User: This nanobody is designed against the N-terminal domain of the thiol:disulfide interchange protein DsbD from Sphingobacteriales.

Target: MSDVVIWGFSTNKIGDKTYEVHFTPVVQSPWHIYSQTSPEGGALPTSISFNKNPLAVIDGNPKEVGKIVSKYEDVFGVTVKYFDGKADFVQTVKVRSNVKTNISGSIEFMICNDEECLPPQTVSFNIPLQ

Starting binder: QVQLQESGGGLVQPGGSLRLSCAASGRTDNTYGMSWFRQAPGKEREFVATAYWGSSRTFYADSVQGRFTVSRDNAKNTVYLQMNSLKPEDTAVYYCAIFRPPIGSRGAAYWGQGTQVTVSS

Predicted complex (target, then binder):
Amino acid sequence: MSDVVIWGFSTNKIGDKTYEVHFTPVVQSPWHIYSQTSPEGGALPTSISFNKNPLAVIDGNPKEVGKIVSKYEDVFGVTVKYFDGKADFVQTVKVRSNVKTNISGSIEFMICNDEECLPPQTVSFNIPLQ
Amino acid sequence: QVQLQESGGGLVQPGGSLRLSCAASGRTDNTYGMSWFRQAPGKEREFVATAYWGSSRTFYADSVQGRFTVSRDNAKNTVYLQMNSLKPEDTAVYYCAIFRPPIGSRGAAYWGQGTQVTVSS
């Protein structure tokens, strides 16, 4: 149970002072993790929060890469969204100068299978931008 | 197995307040949290609020936002619903529930017996 999800973090420099930061959950089958845009009420959507860094600008919201499954949950009257298979959350970050810096923060998420959900979990990250 | 017991219902005048409790017994560590629902006579059961285990996030139906507050006491395995500024439209039997995925499966839900709330002049 403690290893149902393992988060990977990586960066790509995609332009002058511009990076893509990848937040990649490796989720053990048959568990699944929820889209950031999944409605609340039941399973909690994934939420990525960034600590303030005066050297780095978080440009927009994280982009989602992966196959989304939509499922109507009649008890709550909402359509939840979760990933079928691999997922990646991609954040564009722009740095203000040529000095080395990091981005840090936390990810709050839930994972569920067809029978149960684990309680919400939070993981911390501190990712160097090279 | 999970057993749920609601308490704290009653008769109150419009504008008044009530505090509902839901005590859970049995295993809850493999669930997302606990939710409140209500059902008025002749109407379908509707969602009211959710409290999650291990998170400060809460969620409310639009009809109760700003008037109702959900909270929990982990030591007592109990969730509360503080209902303020009550209206006649809030009259219903209130249920607490714990769901297991897939949400909406009839075999995956545990419901309390319900507690009556009546808001009347």

How does it sit?

Expert: CDR2 lies against the target's Glu40–Pro45 loop, with binder Arg57 forming a salt bridge to target Glu108. CDR1 and CDR3 meet the target's Met110–Cys117 stretch, while binder Phe37, Phe47 and Phe99 gather around the target's helical Val75 and Phe76. Numbering is sequential along each chain, not an antibody scheme. All structures and outcomes here are model predictions, untested by experiment.

User: In the binder, CDR1's Thr31 grazes target Cys117, and CDR3's Ile103 rests against target Gly42, Glu73 and Phe76. Does T31V+I103N improve the starting design?

Expert: It appears so, and this variant becomes the baseline. Val31 has no lasting contact, while Asn103 hydrogen-bonds through its backbone to target Glu73. A polar residue may suit that acidic neighbour, though neither mutation can be credited alone.

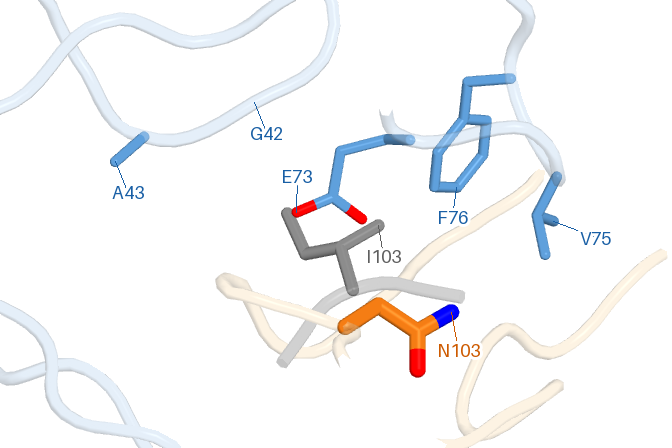
I103N near target Gly42, Glu73 and Phe76, with the old side chain gray, the new one orange and target residues blue. Each close-up shows one of several predicted models, with close polar atoms joined by dashes; the description keeps to bonds found in a majority of the models.

User: CDR2's Tyr52 hydrogen-bonds to the target's Gly42 backbone and contacts Ala43, Leu44 and Met110. CDR3's Pro101 meets target Cys117. Is Y52T+P101G tolerated without loss of predicted affinity?

Expert: No, much of it is lost. No reliable binding pose emerges. Threonine may be too short to replace the ring, or glycine may loosen CDR3.

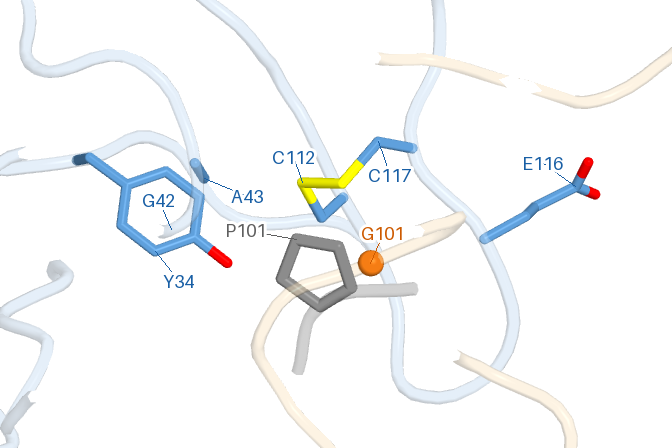
P101G near target Tyr34, Cys112 and Cys117.

User: Pro101 still meets target Cys117, and CDR1's Asn30 has no stable contact. What does N30S+P101G do to binding?

Expert: It strengthens predicted binding, giving a new baseline. Ser30 brushes target Cys117, Gly101 skims Glu115 through Cys117, and binder Phe37 and Phe47 regain contacts with target Val75 and Phe76, respectively. Since glycine is acceptable here, losing Tyr52 probably caused the previous collapse.

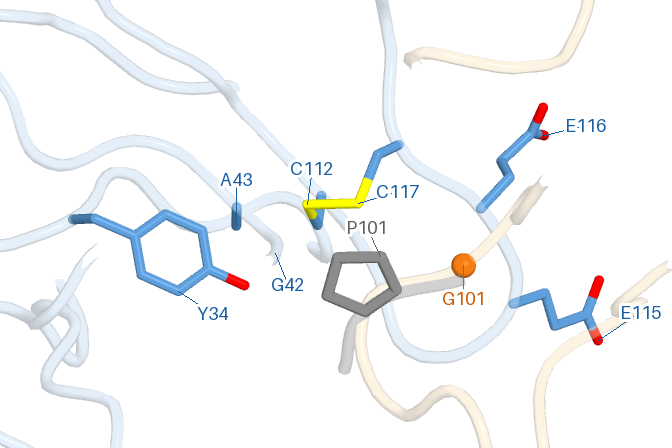
P101G beside target Glu115, Glu116 and Cys117.

User: Ser30 brushes target Cys117. CDR2's Arg57 forms salt bridges with target Glu40 and Glu108, leans on Leu44 and hydrogen-bonds to Pro45's backbone. True or false: S30T+R57P is predicted to bind less tightly than the baseline.

Expert: True, far less tightly. The model cannot place it with confidence. Proline has neither arginine's charge nor its hydrogen-bond donors, making it the likelier cause.

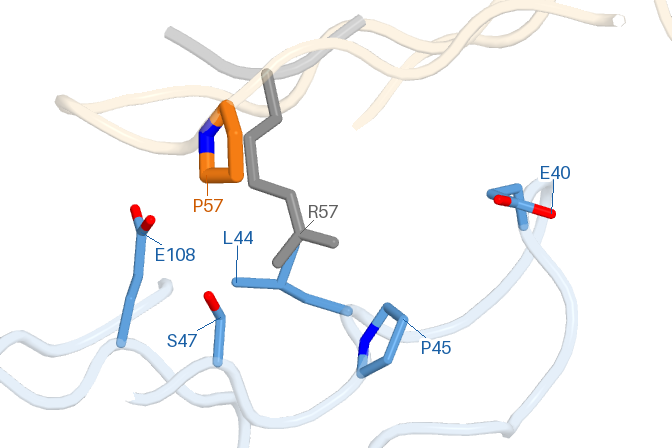
R57P near target Glu40, Leu44, Pro45 and Glu108.

User: CDR2's Gly54 lightly touches target Glu108 and Pro120, and Arg57 holds those salt bridges. Is G54S+R57Q expected to enhance affinity, reduce it or be neutral?

Expert: It reduces predicted affinity sharply. Ser54 hydrogen-bonds to the target's Pro120 backbone. Gln57 keeps Leu44 and hydrogen-bonds to Glu108, but both salt bridges and the Pro45 bond vanish. This acidic patch probably favors a positive charge, although Ser54 may share the blame.

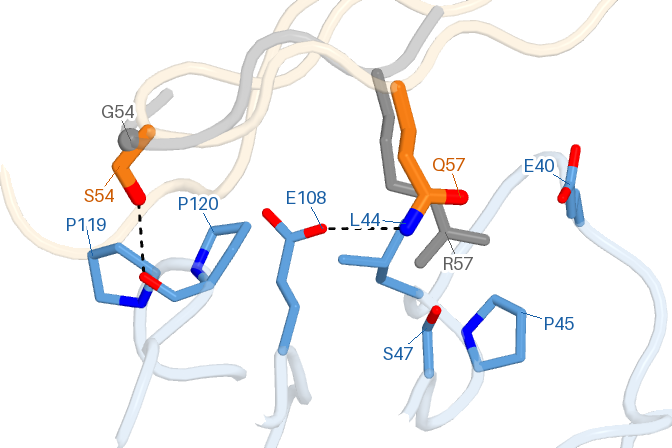
R57Q and G54S near target Glu40, Leu44, Glu108 and Pro120.

User: Gly54 sits by target Glu108 and Pro120, and Gly101 skims target Glu115 through Cys117. Is G54N+G101S expected to bind worse?

Expert: No, about equally, so the baseline stays. Asn54 makes only glancing contacts. Ser101 hydrogen-bonds to the target's Asn113 backbone and presses against Glu115 and Glu116, while binder Pro102 trades target Glu116 for Ala43. The gains and losses may cancel.

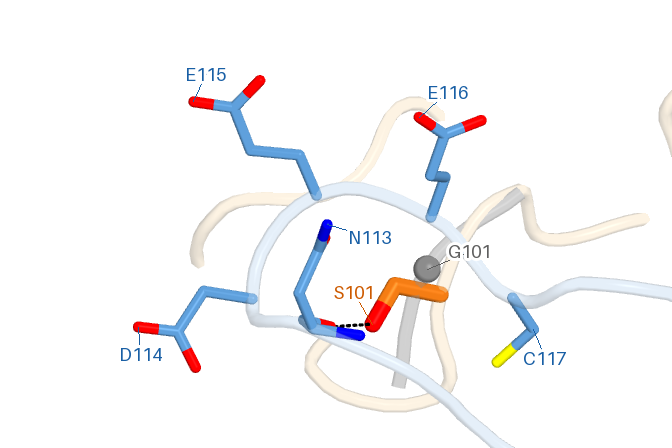
G101S beside target Asn113, Glu115 and Glu116.

User: In CDR1, Tyr32 lies against target Gly42, Met110 and Cys117, while Ser35 just reaches target Gly41 and Phe76. Does Y32D+S35A improve the binder?

Expert: It appears not; predicted binding worsens greatly, with no dependable pose. Replacing an aromatic ring with a charge against that mostly nonpolar surface is the more plausible cause.

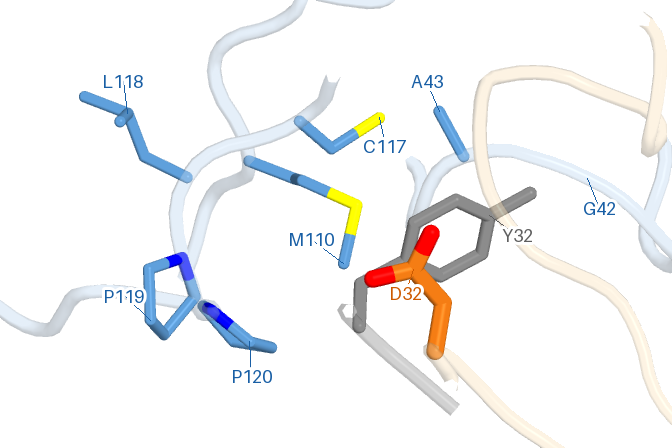
Y32D near target Gly42, Met110 and Cys117.

User: Again, Gly54 grazes target Glu108 and Pro120, and Gly101 grazes target Glu115 through Cys117. Does G54D+G101S preserve predicted affinity?

Expert: No, affinity is expected to fall. Asp54 contacts target Pro120, Ser101 repeats its earlier contacts, and binder Asp62 comes close to the like-charged target Glu40. Only aspartate in place of asparagine separates this from the neutral variant, suggesting repulsion from nearby target Glu108.

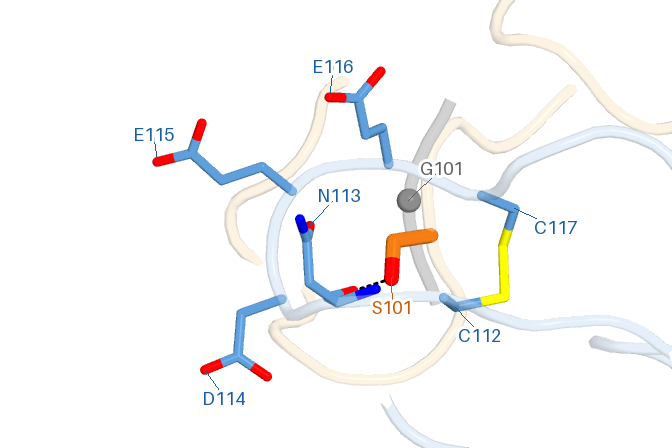
G101S near target Cys112, Asn113, Glu115 and Glu116.

User: CDR2's Phe59 covers target Glu40 and Gly41, and CDR3's Phe99 contacts target Val75 and Phe76. How does F59S+F99L affect binding?

Expert: It strengthens predicted binding and becomes the baseline. Ser59 keeps both contacts and adds a hydrogen bond to target Glu40, while Leu99 retains only Phe76. A hydroxyl plausibly suits the glutamate better than a nonpolar ring does, but either mutation could be responsible.

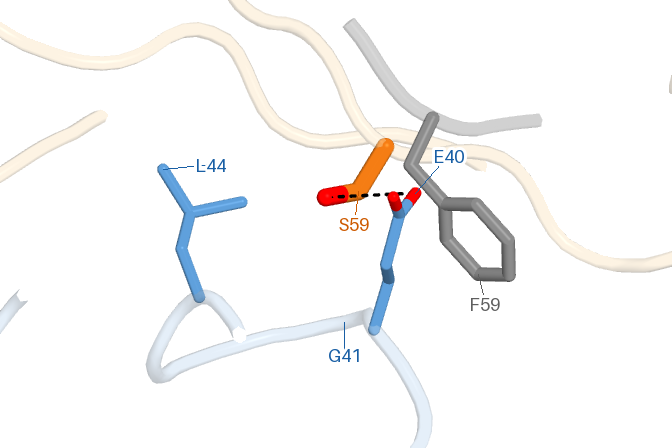
F59S beside target Glu40, Gly41 and Leu44.

User: In CDR3, Ser105 brushes target Asp74 and Val75, and Gly107 has no persistent contact. True or false: S105R+G107P has weaker predicted binding than the baseline.

Expert: True, much weaker, and no convincing pose forms. Those sparse contacts do not explain it; proline's rigidity or arginine's bulk may distort the loop.

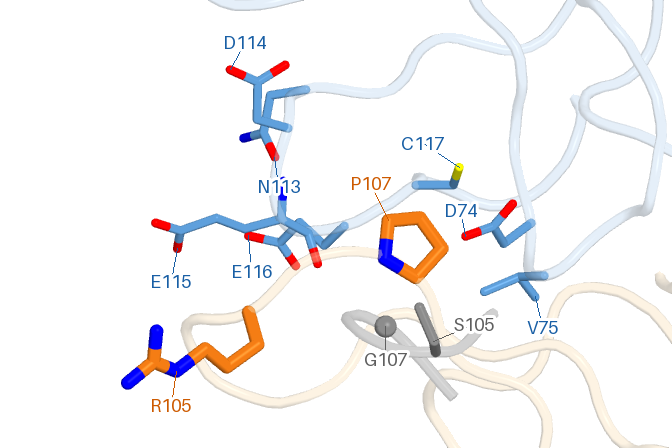
G107P and S105R near target Asp74, Val75 and Glu115.

User: Ser30 now grazes target Glu116, and Gly101 still skims target Glu115 through Cys117. How would you categorise S30V+G101S?

Expert: As affinity-reducing in the prediction. Val30 has no stable contact, and Ser101 meets target Glu115 and Glu116 without its earlier hydrogen bond. Binder Pro102 gains target Gly42, Glu73 and Phe76, hinting at a rearranged loop, but the cause is unclear.

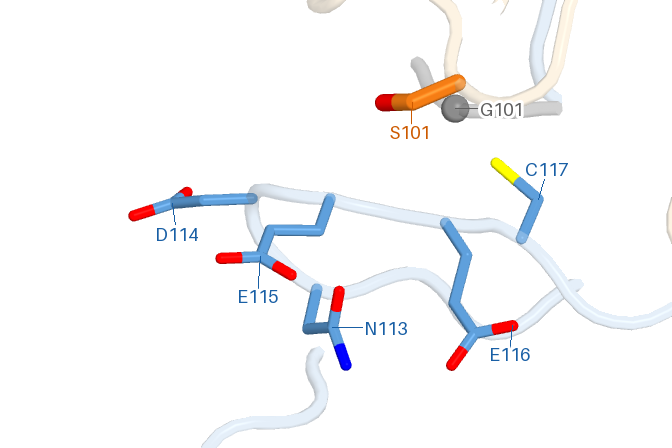
G101S near target Asn113, Glu115 and Glu116.

User: Leu99 contacts target Phe76, and Asn103 lightly touches target Glu73, Asp74 and Val75. Is L99F+N103I predicted to bind worse?

Expert: Yes, far worse. Both restored starting residues sit against target Val75 and Phe76, so lost packing is no explanation. They may crowd one another, or isoleucine may suit the acidic neighbours poorly.

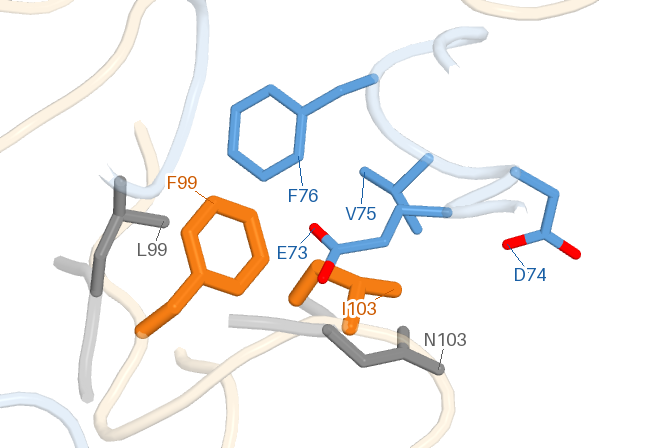
N103I and L99F beside target Glu73, Asp74, Val75 and Phe76.

User: Tyr32 contacts target Gly42, Met110, Cys117 and Pro119, and CDR3's Arg106 forms a salt bridge with target Glu115. Is Y32L+R106F an improvement?

Expert: It appears not; predicted binding drops steeply and the pose shifts. Leu32 loses target Gly42, while Phe106 gives up the salt bridge for target Gly42, Ala43, Glu73 and Cys117. Binder Phe37 and Phe47 lose Val75 and Phe76, respectively, and binder Thr50 loses its hydrogen bond to target Gly41. The new ring may push the nanobody out of position, though Leu32 could contribute.

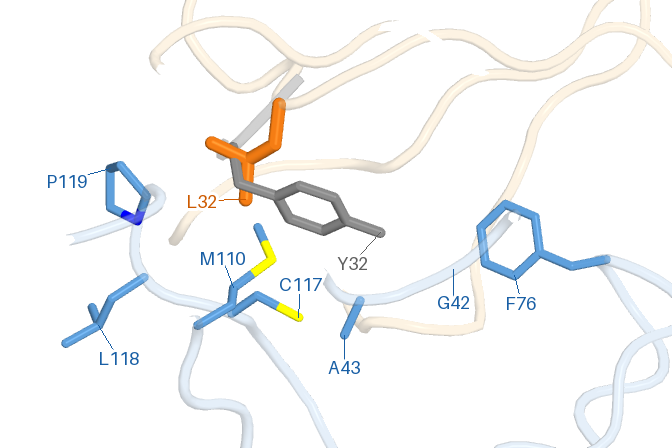
Y32L near target Gly42, Met110, Cys117 and Pro119.

User: Ser59 hydrogen-bonds to target Glu40 and touches Gly41, while Ser105 brushes target Asp74 and Val75. Is S59H+S105R tolerated without loss of predicted affinity?

Expert: No, the expected loss is large. Yet His59 keeps serine's contacts, and Arg105 gains a salt bridge with target Glu115 and a hydrogen bond to Asp114's backbone. The contacts do not account for this, though both variants carrying Arg105 fare badly; perhaps it competes with binder Arg106 for Glu115.

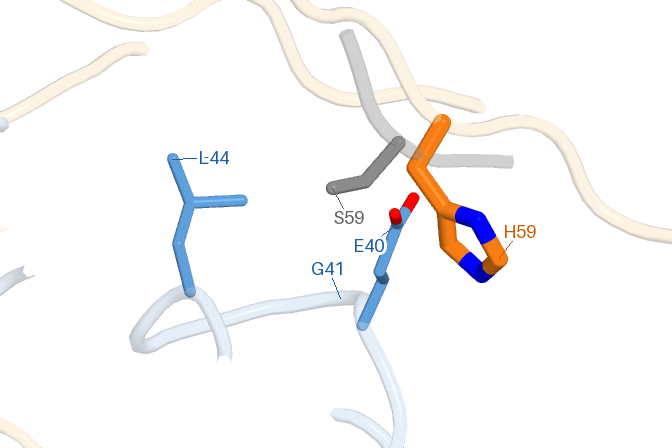
S59H beside target Glu40, Gly41 and Leu44.

User: Val31 grazes target Pro119, and CDR3's Ala108 makes no lasting contact. What does V31Y+A108P do to binding?

Expert: It strengthens predicted binding and is carried forward. Tyr31 still only grazes Pro119, but binder Pro108 settles against target Val75. Ser59's hydrogen bond moves from target Glu40 to the Gly41 backbone. Proline may add nonpolar contact and stiffen CDR3, although its effect is not isolated from tyrosine's.

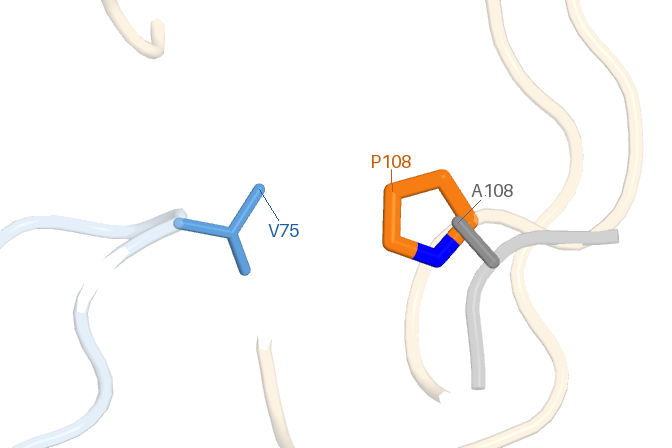
A108P beside target Val75.

User: Which design is best overall?

Expert: That last variant, which differs from the start by N30S+T31Y+F59S+F99L+P101G+I103N+A108P. It is predicted to bind far better than the starting design, with a confidently modelled interface.

Final binder: QVQLQESGGGLVQPGGSLRLSCAASGRTDSYYGMSWFRQAPGKEREFVATAYWGSSRTSYADSVQGRFTVSRDNAKNTVYLQMNSLKPEDTAVYYCAILRGPNGSRGPAYWGQGTQVTVSS

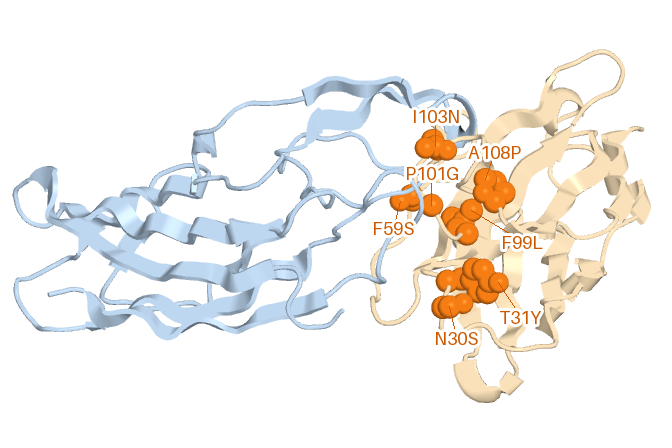
The final complex, with the target pale blue, the binder pale orange and side chains that differ from the start as orange spheres.

User: What does this target want from a binder?

Expert: The predictions favor aromatic rings at binder positions 32 and 52, covering target Gly42 and Met110. They favor positive charges facing the target's glutamates: Arg57 at Glu108, Arg106 at Glu115 and, in the final model, Arg100 at Glu116. Binder Thr50, Tyr52 and Ser59 supply hydrogen bonds to the target's backbone at Gly41 and Gly42, and Ser55 bonds to Glu108. Target Val75 and Phe76 take nonpolar partners, namely Phe37, Phe47, Leu99 and Pro108, while polar Asn103 sits by Glu73.

The predictions argue against aspartate at binder position 54. Less certainly, because mutations come in pairs, they disfavor replacing Tyr32, Tyr52, Arg57 or Arg106, putting arginine at 105 or proline at 107, and restoring Phe99 and Ile103 together. Extra contacts alone do not ensure better predicted binding.